# Learning a nanobody interface on an eCIS core domain protein

The most striking feature of this site is a phenylalanine standing on a helix next to a second phenylalanine, close to a neighboring helix rich in acidic side chains. The target is the eCIS core domain-containing protein from Candidatus Methanollivieraceae, and the binder is a nanobody. Every structure here is predicted, and each verdict on binding is computed from how those predicted interfaces score; nothing was measured.

Target sequence: MKILEDTKNLLSPFFPNLNLEEVLLIDGSIIGKVIMTLFGASAITFGDKIYFAERLDQSNFFNMALIGHELVHVEQYKKLGMVRFLIRYLLEFVVNLRKERTCRKAYMAISFEREAYQTEEMIFDLLISSELPRPEQ

Starting nanobody sequence: QVQLQESGGGLVQPGGSLRLSCAASGFTIDSYDMRWYRQAPGEEREFVAFIMWRPGYTNYADSVKGRFTISRDNGKNTLYLQMNSLKPEDTAVYFCVAYDENFNASWGQGTQVTVSS

The two are predicted to dock like this:
Amino acid sequence: MKILEDTKNLLSPFFPNLNLEEVLLIDGSIIGKVIMTLFGASAITFGDKIYFAERLDQSNFFNMALIGHELVHVEQYKKLGMVRFLIRYLLEFVVNLRKERTCRKAYMAISFEREAYQTEEMIFDLLISSELPRPEQ
Amino acid sequence: QVQLQESGGGLVQPGGSLRLSCAASGFTIDSYDMRWYRQAPGEEREFVAFIMWRPGYTNYADSVKGRFTISRDNGKNTLYLQMNSLKPEDTAVYFCVAYDENFNASWGQGTQVTVSS
Repeated sequence: MKILEDTKNLLSPFFPNLNLEEVLLIDGSIIGKVIMTLFGASAITFGDKIYFAERLDQSNFFNMALIGHELVHVEQYKKLGMVRFLIRYLLEFVVNLRKERTCRKAYMAISFEREAYQTEEMIFDLLISSELPRPEQ
Repeated sequence: QVQLQESGGGLVQPGGSLRLSCAASGFTIDSYDMRWYRQAPGEEREFVAFIMWRPGYTNYADSVKGRFTISRDNGKNTLYLQMNSLKPEDTAVYFCVAYDENFNASWGQGTQVTVSS
């Protein structure tokens, strides 16, 4: 599926150099289910394709912010290319495992992931600031 | 019914420590984004700490980095704020808040923290 219009309107200010129409979201995917089972990850990005284990509801604001997180990876792939991104990602993870006691902490310390999580929090901040229409409280 | 109840506030000397608790009912805390905010009299509410519903990510206001730690205990369904090296400027009412998937906020009633010599 494509990124829906409301989600594009929220996310496009964060990604001015990315064509969001070219990004493909693949929910209920075998790739996503395998990654969730092995690593506990909700989504994984390869190039301009984002794979989710479960059905994706884009009206859910947690999922809008998660799409934003994965779009950071789409940009990183575009900047570095597939091979360099994956090699740097793996090397950082391995180096971090020597410093950290757990895979989760090693993952969280990867520079690409830190950038993506920071953007996800910025999107969360936008959503709670009432710059977009919100449900009645 | 989603409910949050803070506890652990009180009077403490500068340099002291407190641990705030936020007991949750009506939801599981690992399913929601949660924050601590604080508000001093006559001031606007200020962000303190954030813990994302997805595991591993936390963030803090610059004024509390290195002194405060947010955490949760899923077994007790409780959010914590460990506050170390307390300063008079940390004096405020502290609130926990949970945000659901539509970003509707559920607020606690607050707990007073007073740092005074």

Numbering is sequential along each chain. The striking residue is the target's F62, with F61 beside it. The neighboring helix offers E120, E121 and D125 for charge, and F124, L127 and I128 for greasy contact. Further along lie the target's R104, M108 and Y117. In the starting design, binder loop CDR1 reaches F62 and the acidic helix, CDR2 runs from F62 toward R104, and CDR3 lies over F61, F62 and F124. This design is the first reference, and each mutant is compared with the reference of its moment.

Mutant 1. G56K changes a CDR2 glycine that only brushes the target's R104 and M108. Would this mutant bind the target less well than the reference?
Result: Yes, far less well, by prediction. K56 has no reliably modelled position, so its contacts are unknown. A plausible reason is that lysine brings positive charge toward R104, which is also positive. The reference stays.

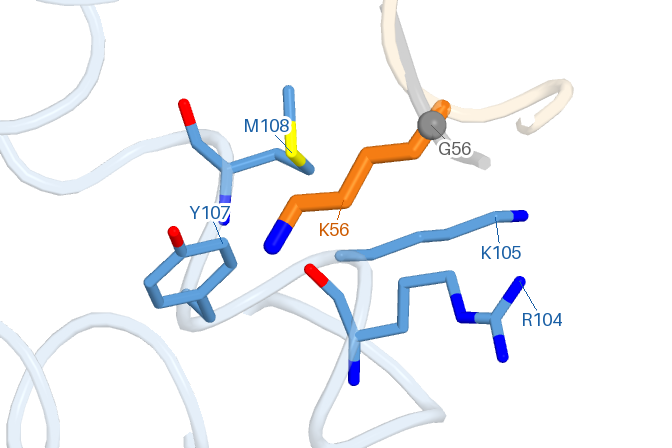
Close-up of G56K, with the variant laid onto the earlier design's pose: old side chain gray, new one orange, and target residues R104, K105, Y107 and M108 blue. The close-ups each come from a single predicted structure, whose polar contacts are dashed; the description keeps to bonds found in a majority of the models.

Mutant 2. W53R replaces a CDR2 tryptophan that packs against the target's F62. Report the expected binding outcome relative to the reference.
Result: Likely improved. R53 still packs on F62, and its side chain also hydrogen-bonds to the F62 backbone and forms a salt bridge with the target's E120. The binder's Y32 gains contact with F62, while R54 loses a hydrogen bond to Y117. Opposite charges meeting at E120 probably help. R53 is carried forward in the new reference.

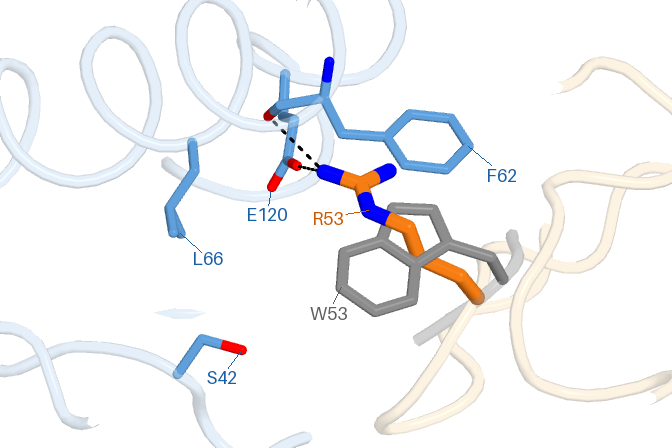
Close-up of W53R with target residues S42, F62, L66 and E120.

Mutant 3. D33Y and G56K arrive together. In the reference, the binder's D33 packs on the target's F124, and G56 just grazes M108. Would you kindly let me know whether this pair is predicted to be an improvement?
Result: No, a large step backward is predicted. Neither new side chain is placed with confidence, so the contacts cannot explain the loss. K56 is a reasonable suspect, having fared badly alone, but the share owed to Y33 is unresolved. The reference stays.

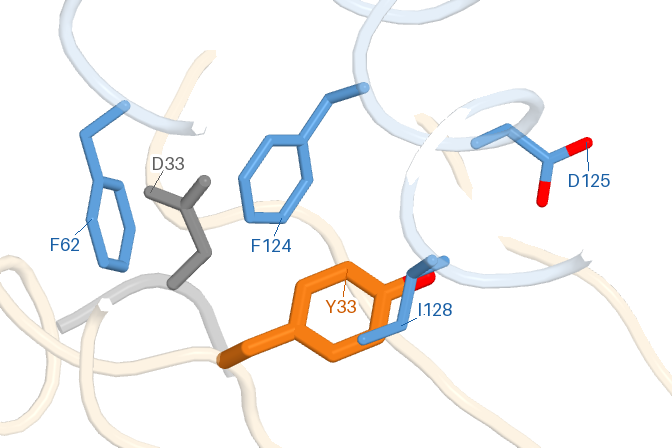
Close-up of D33Y with target residues F62, F124, D125 and I128.

Mutant 4. M52G removes a CDR2 side chain that packs on the target's Y117 and E120. Tell me if this replacement compromises binding.
Result: Yes, binding is predicted to be compromised. G52 hardly meets E121, and the whole pose shifts. The binder's R35 swaps its packing on F124 for I128 and a hydrogen bond to the D125 backbone, Y32 leaves F62, and D33 ends up near E121. Lost side-chain bulk is the likely root. The reference stays.

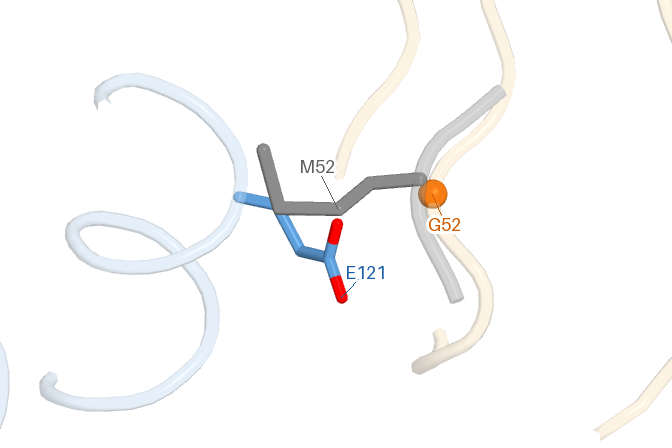
Close-up of M52G, with the old binder laid onto the new pose, and target residue E121.

Mutant 5. D33Y is joined by E101P. D33 packs on the target's F124; E101, in CDR3, packs on F62 and shares a backbone-to-backbone hydrogen bond with F61. If we introduced D33Y + E101P, should we expect the binder to improve?
Result: Yes, improvement is expected. Y33 packs on F62, E120 and F124 and hydrogen-bonds to E120, while P101 keeps both contacts of its predecessor. The binder's Y57 lets go of E121. Both replacements remove a negative charge from a binder facing an acidic helix, which may be the benefit, though their shares cannot be separated. Both join the reference.

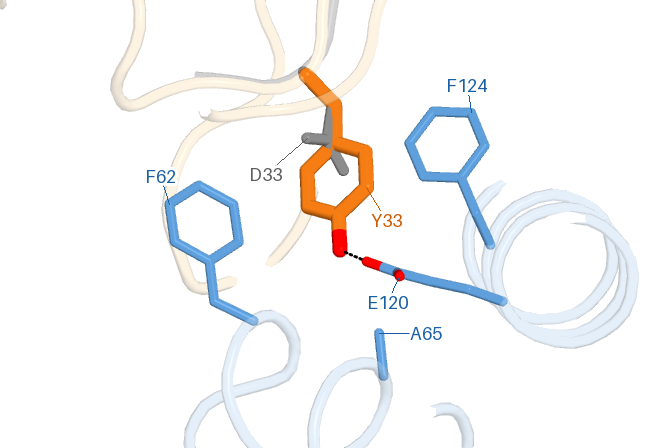
Close-up of D33Y with target residues F62, A65, E120 and F124.

Mutant 6. R53G strips away the CDR2 arginine, which packs on the target's F62 and hydrogen-bonds to its backbone. Would this mutant bind less well than the reference?
Result: Yes, less well, by prediction. G53 makes no steady contact with the target, and the binder's Y32 also loses F62. Y57 regains packing and a hydrogen bond at E121, evidently without making up the difference. The missing side chain and its hydrogen bond probably account for the drop. The reference stays.

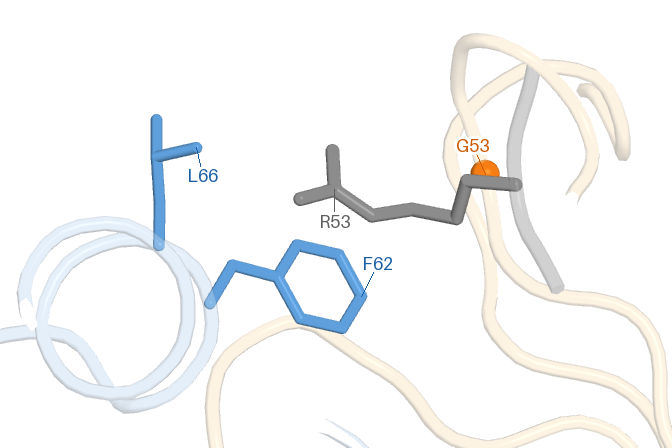
Close-up of R53G with target residues F62 and L66.

Mutant 7. Y32R + N102Y changes CDR1 and CDR3 together. Y32 packs on the target's F62; N102 scarcely meets F61. Report the expected binding outcome relative to the reference.
Result: Likely improved. R32 still packs on F62. Y102 now packs on the target's N60 and P135, and its backbone hydrogen-bonds to R134. The larger aromatic side chain at 102 plausibly adds contact surface, but no mutant here tests either replacement alone. Both are carried into the new reference.

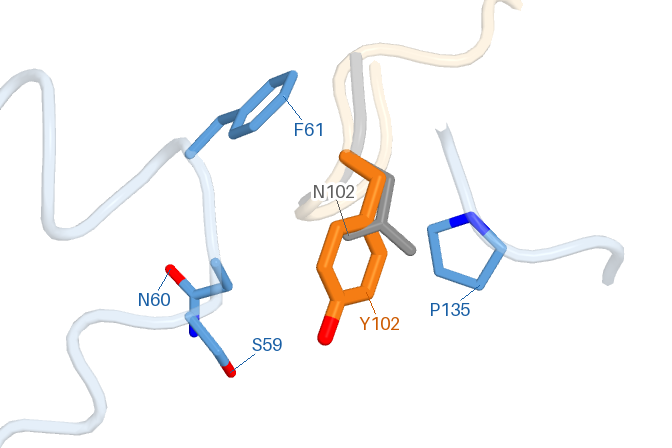
Close-up of N102Y with target residues S59, N60, F61 and P135.

Mutant 8. P55G trims a CDR2 proline that packs on the target's G40, R104, Y107, M108 and Y117. Would you kindly let me know whether this is predicted to be an improvement?
Result: No, a large step backward is predicted. G55 only skims R104, M108 and Y117, and its contact with G40 and Y107 is gone. The smaller residue probably leaves too little surface to pack there. The reference stays.

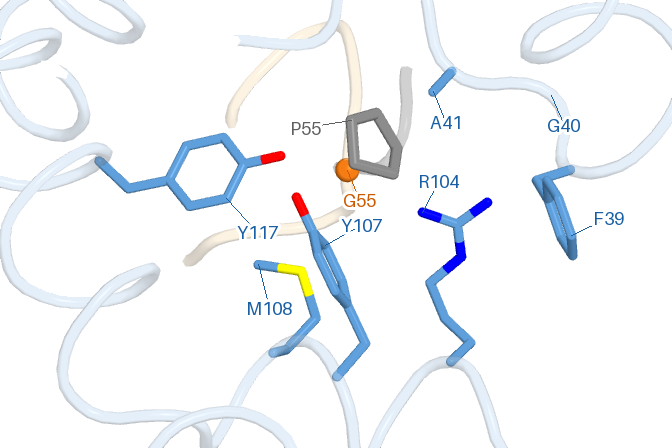
Close-up of P55G with target residues F39, G40, A41, R104, Y107, M108 and Y117.

Mutant 9. R32K + R35S alters two CDR1 arginines. R32 packs on the target's F62; R35 packs on F124 and forms salt bridges with E121 and D125. Tell me if the pair compromises binding.
Result: Yes, binding is predicted to be badly compromised. Neither new side chain has a trustworthy position. Serine cannot supply the positive charge that R35 offers E121 and D125, whereas lysine keeps the charge at 32, so the loss at 35 is the likelier culprit, though this is untested. The reference stays.

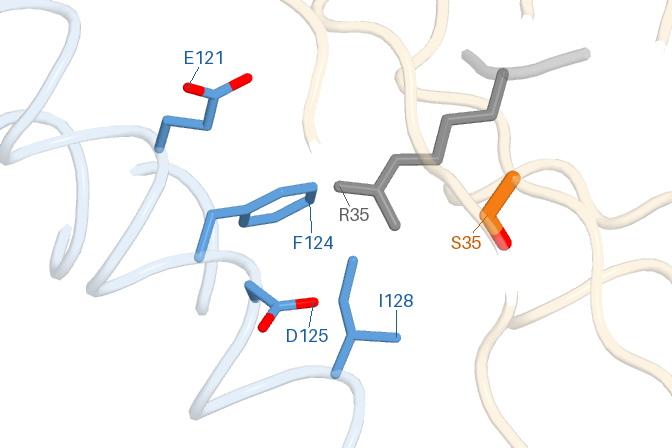
Close-up of R35S with target residues E121, F124, D125 and I128.

Mutant 10. Y102F takes only the hydroxyl from a CDR3 tyrosine that packs on the target's N60 and P135 and hydrogen-bonds through its backbone to R134. If we introduced it, should we expect the binder to improve?
Result: No, expect no meaningful change. F102 packs on S59, N60, F61, R134, P135 and Q137, and the backbone hydrogen bond to R134 now comes from the binder's F103. The aromatic ring appears to matter more than the hydroxyl. The reference stays, with Y102.

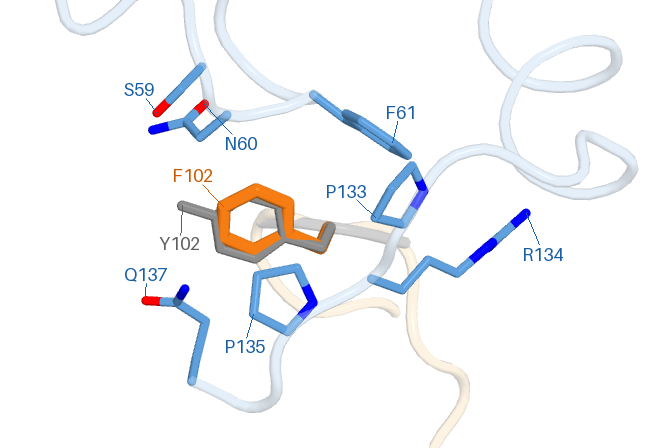
Close-up of Y102F with target residues S59, N60, F61, P133, R134, P135 and Q137.

Mutant 11. P101G changes a CDR3 proline that packs on the target's F62 and pairs backbone to backbone with F61. Would this mutant bind less well than the reference?
Result: Yes, far less well, by prediction. G101 keeps the F61 hydrogen bond but loses the F62 packing. The binder's R35 and F50 both lose F124, and Y102 trades its R134 hydrogen bond for one to D57. The lost packing probably contributes. The reference stays.

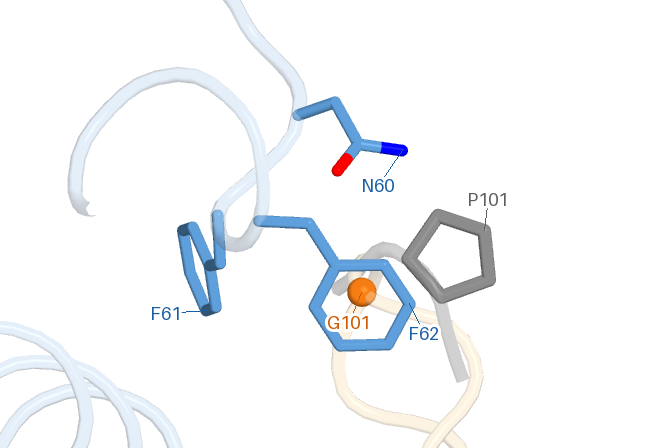
Close-up of P101G with target residues N60, F61 and F62.

Mutant 12. P101L puts a larger greasy side chain at the same spot, where proline packs on F62 and pairs with the F61 backbone. Report the expected binding outcome relative to the reference.
Result: Likely impaired, by a wide margin. L101 has no dependable modelled position, so the contacts do not explain the loss. Greasy bulk alone is evidently not enough here. The reference stays.

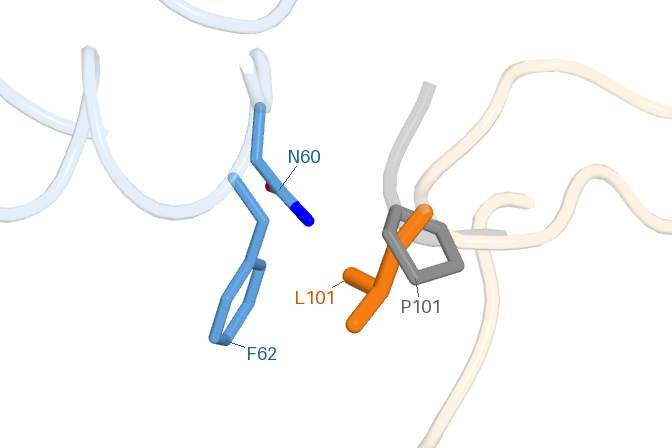
Close-up of P101L with target residues N60 and F62.

Mutant 13. R53W + N59H changes two CDR2 residues. R53 packs on the target's F62 and hydrogen-bonds to its backbone; N59 packs on and hydrogen-bonds to E121. Would you kindly let me know whether the pair is predicted to be an improvement?
Result: No, a large step backward is predicted. W53 and H59 keep the packing but lose both hydrogen bonds. Y57 gains one to E121, while the binder's R32 leaves F62, Y33 stops packing on E120, and M52 leaves E121. Lost polar contact is a likely factor, with the two shares unresolved. The reference stays.

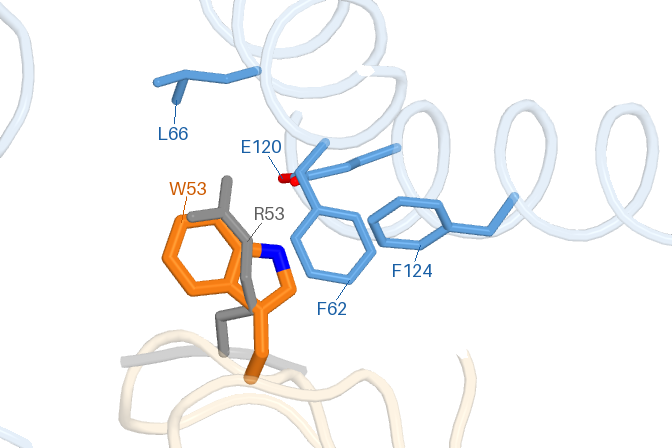
Close-up of R53W with target residues F62, L66, E120 and F124.

Mutant 14. M52G + F103A shrinks two side chains. M52 packs on the target's Y117, E120 and E121; F103, in CDR3, packs on F61, F62, F124, L127 and I128. Tell me if this compromises binding.
Result: Yes, binding is predicted to be severely compromised. G52 hardly grazes E121, A103 keeps only F61, and the pose shifts. R32 loses F62, and Y33 exchanges E120 for E121. Lost greasy surface is the probable cause, but the pair cannot be split here. The reference stays.

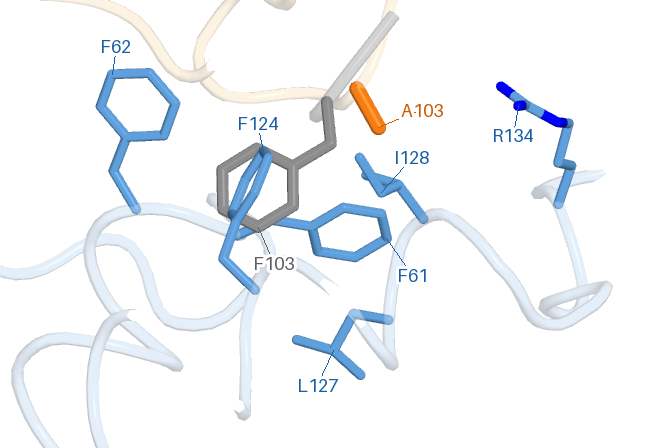
Close-up of F103A with target residues F61, F62, F124, L127, I128 and R134.

Mutant 15. F103S replaces the same phenylalanine, with its packing on F61, F62, F124, L127 and I128, this time alone. If we introduced it, should we expect the binder to improve?
Result: No, expect a steep decline. S103 touches only F61 and I128, while the binder's R35 and F50 lose F124 and Y33 stops packing on E120. A small polar side chain is probably a poor match for this greasy patch. The reference stays.

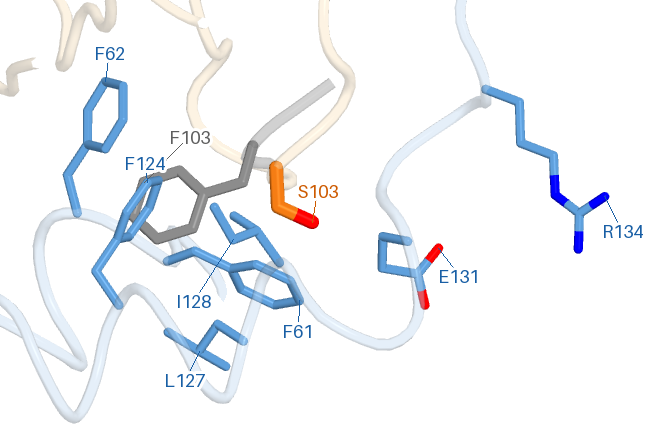
Close-up of F103S with target residues F61, F62, F124, L127, I128, E131 and R134.

Mutant 16. R53M swaps the CDR2 arginine, packed on F62 and hydrogen-bonded to its backbone, for an uncharged side chain. Would this mutant bind less well than the reference?
Result: Yes, less well, by prediction. M53 still packs on F62 but loses the hydrogen bond. Y57 gains M108 and a hydrogen bond to E121, while Y33 stops packing on E120. Packing without arginine's polar group seems insufficient. The reference stays.

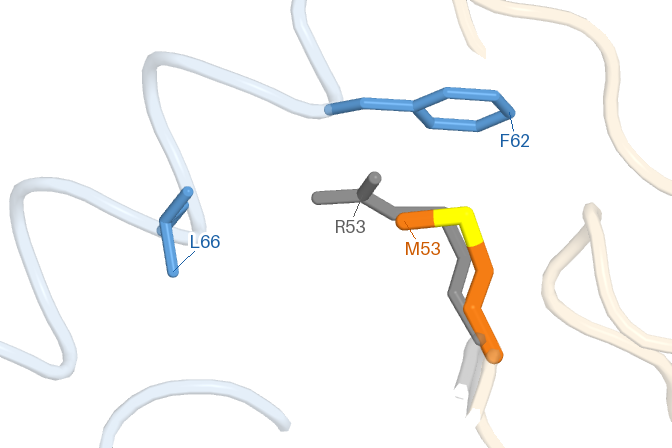
Close-up of R53M with target residues F62 and L66.

The overall best is therefore mutant 7, which carries Y32R, D33Y, W53R, E101P and N102Y and is predicted to bind far better than the starting design.

Final nanobody sequence: QVQLQESGGGLVQPGGSLRLSCAASGFTIDSRYMRWYRQAPGEEREFVAFIMRRPGYTNYADSVKGRFTISRDNGKNTLYLQMNSLKPEDTAVYFCVAYDPYFNASWGQGTQVTVSS

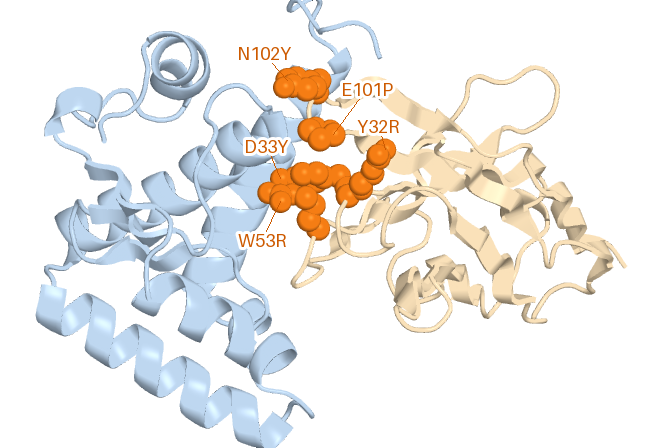
The whole final complex, with the target pale blue, the binder pale orange, and the side chains that differ from the start shown as orange spheres.

What this target wants from a binder

The predictions favor a large aromatic at binder position 103, filling the greasy patch of F61, F62, F124, L127 and I128; serine alone fails there, and alanine fails alongside M52G. They favor arginine at 53, which both packs on F62 and hydrogen-bonds to its backbone, over glycine, methionine and, less cleanly tested the second time, tryptophan. Proline at 55 and methionine at 52 supply packing that glycine does not.

Arginine at 35 suits the acidic pair E121 and D125, though its loss was tested only together with R32K. Tyrosine at 33 and proline at 101 entered together, so their separate gains are unknown; once in place, proline 101 tolerates neither glycine nor leucine. At 102 an aromatic ring serves, with or without its hydroxyl, but its gain over asparagine came alongside Y32R. The value of arginine at 32, and of asparagine at 59, remains open.

What the predictions advise against is lysine at 56, near R104, and trimming the side chains that pack on the target. Negative charge facing the acidic helix is also a likely liability, though that rests on a paired change.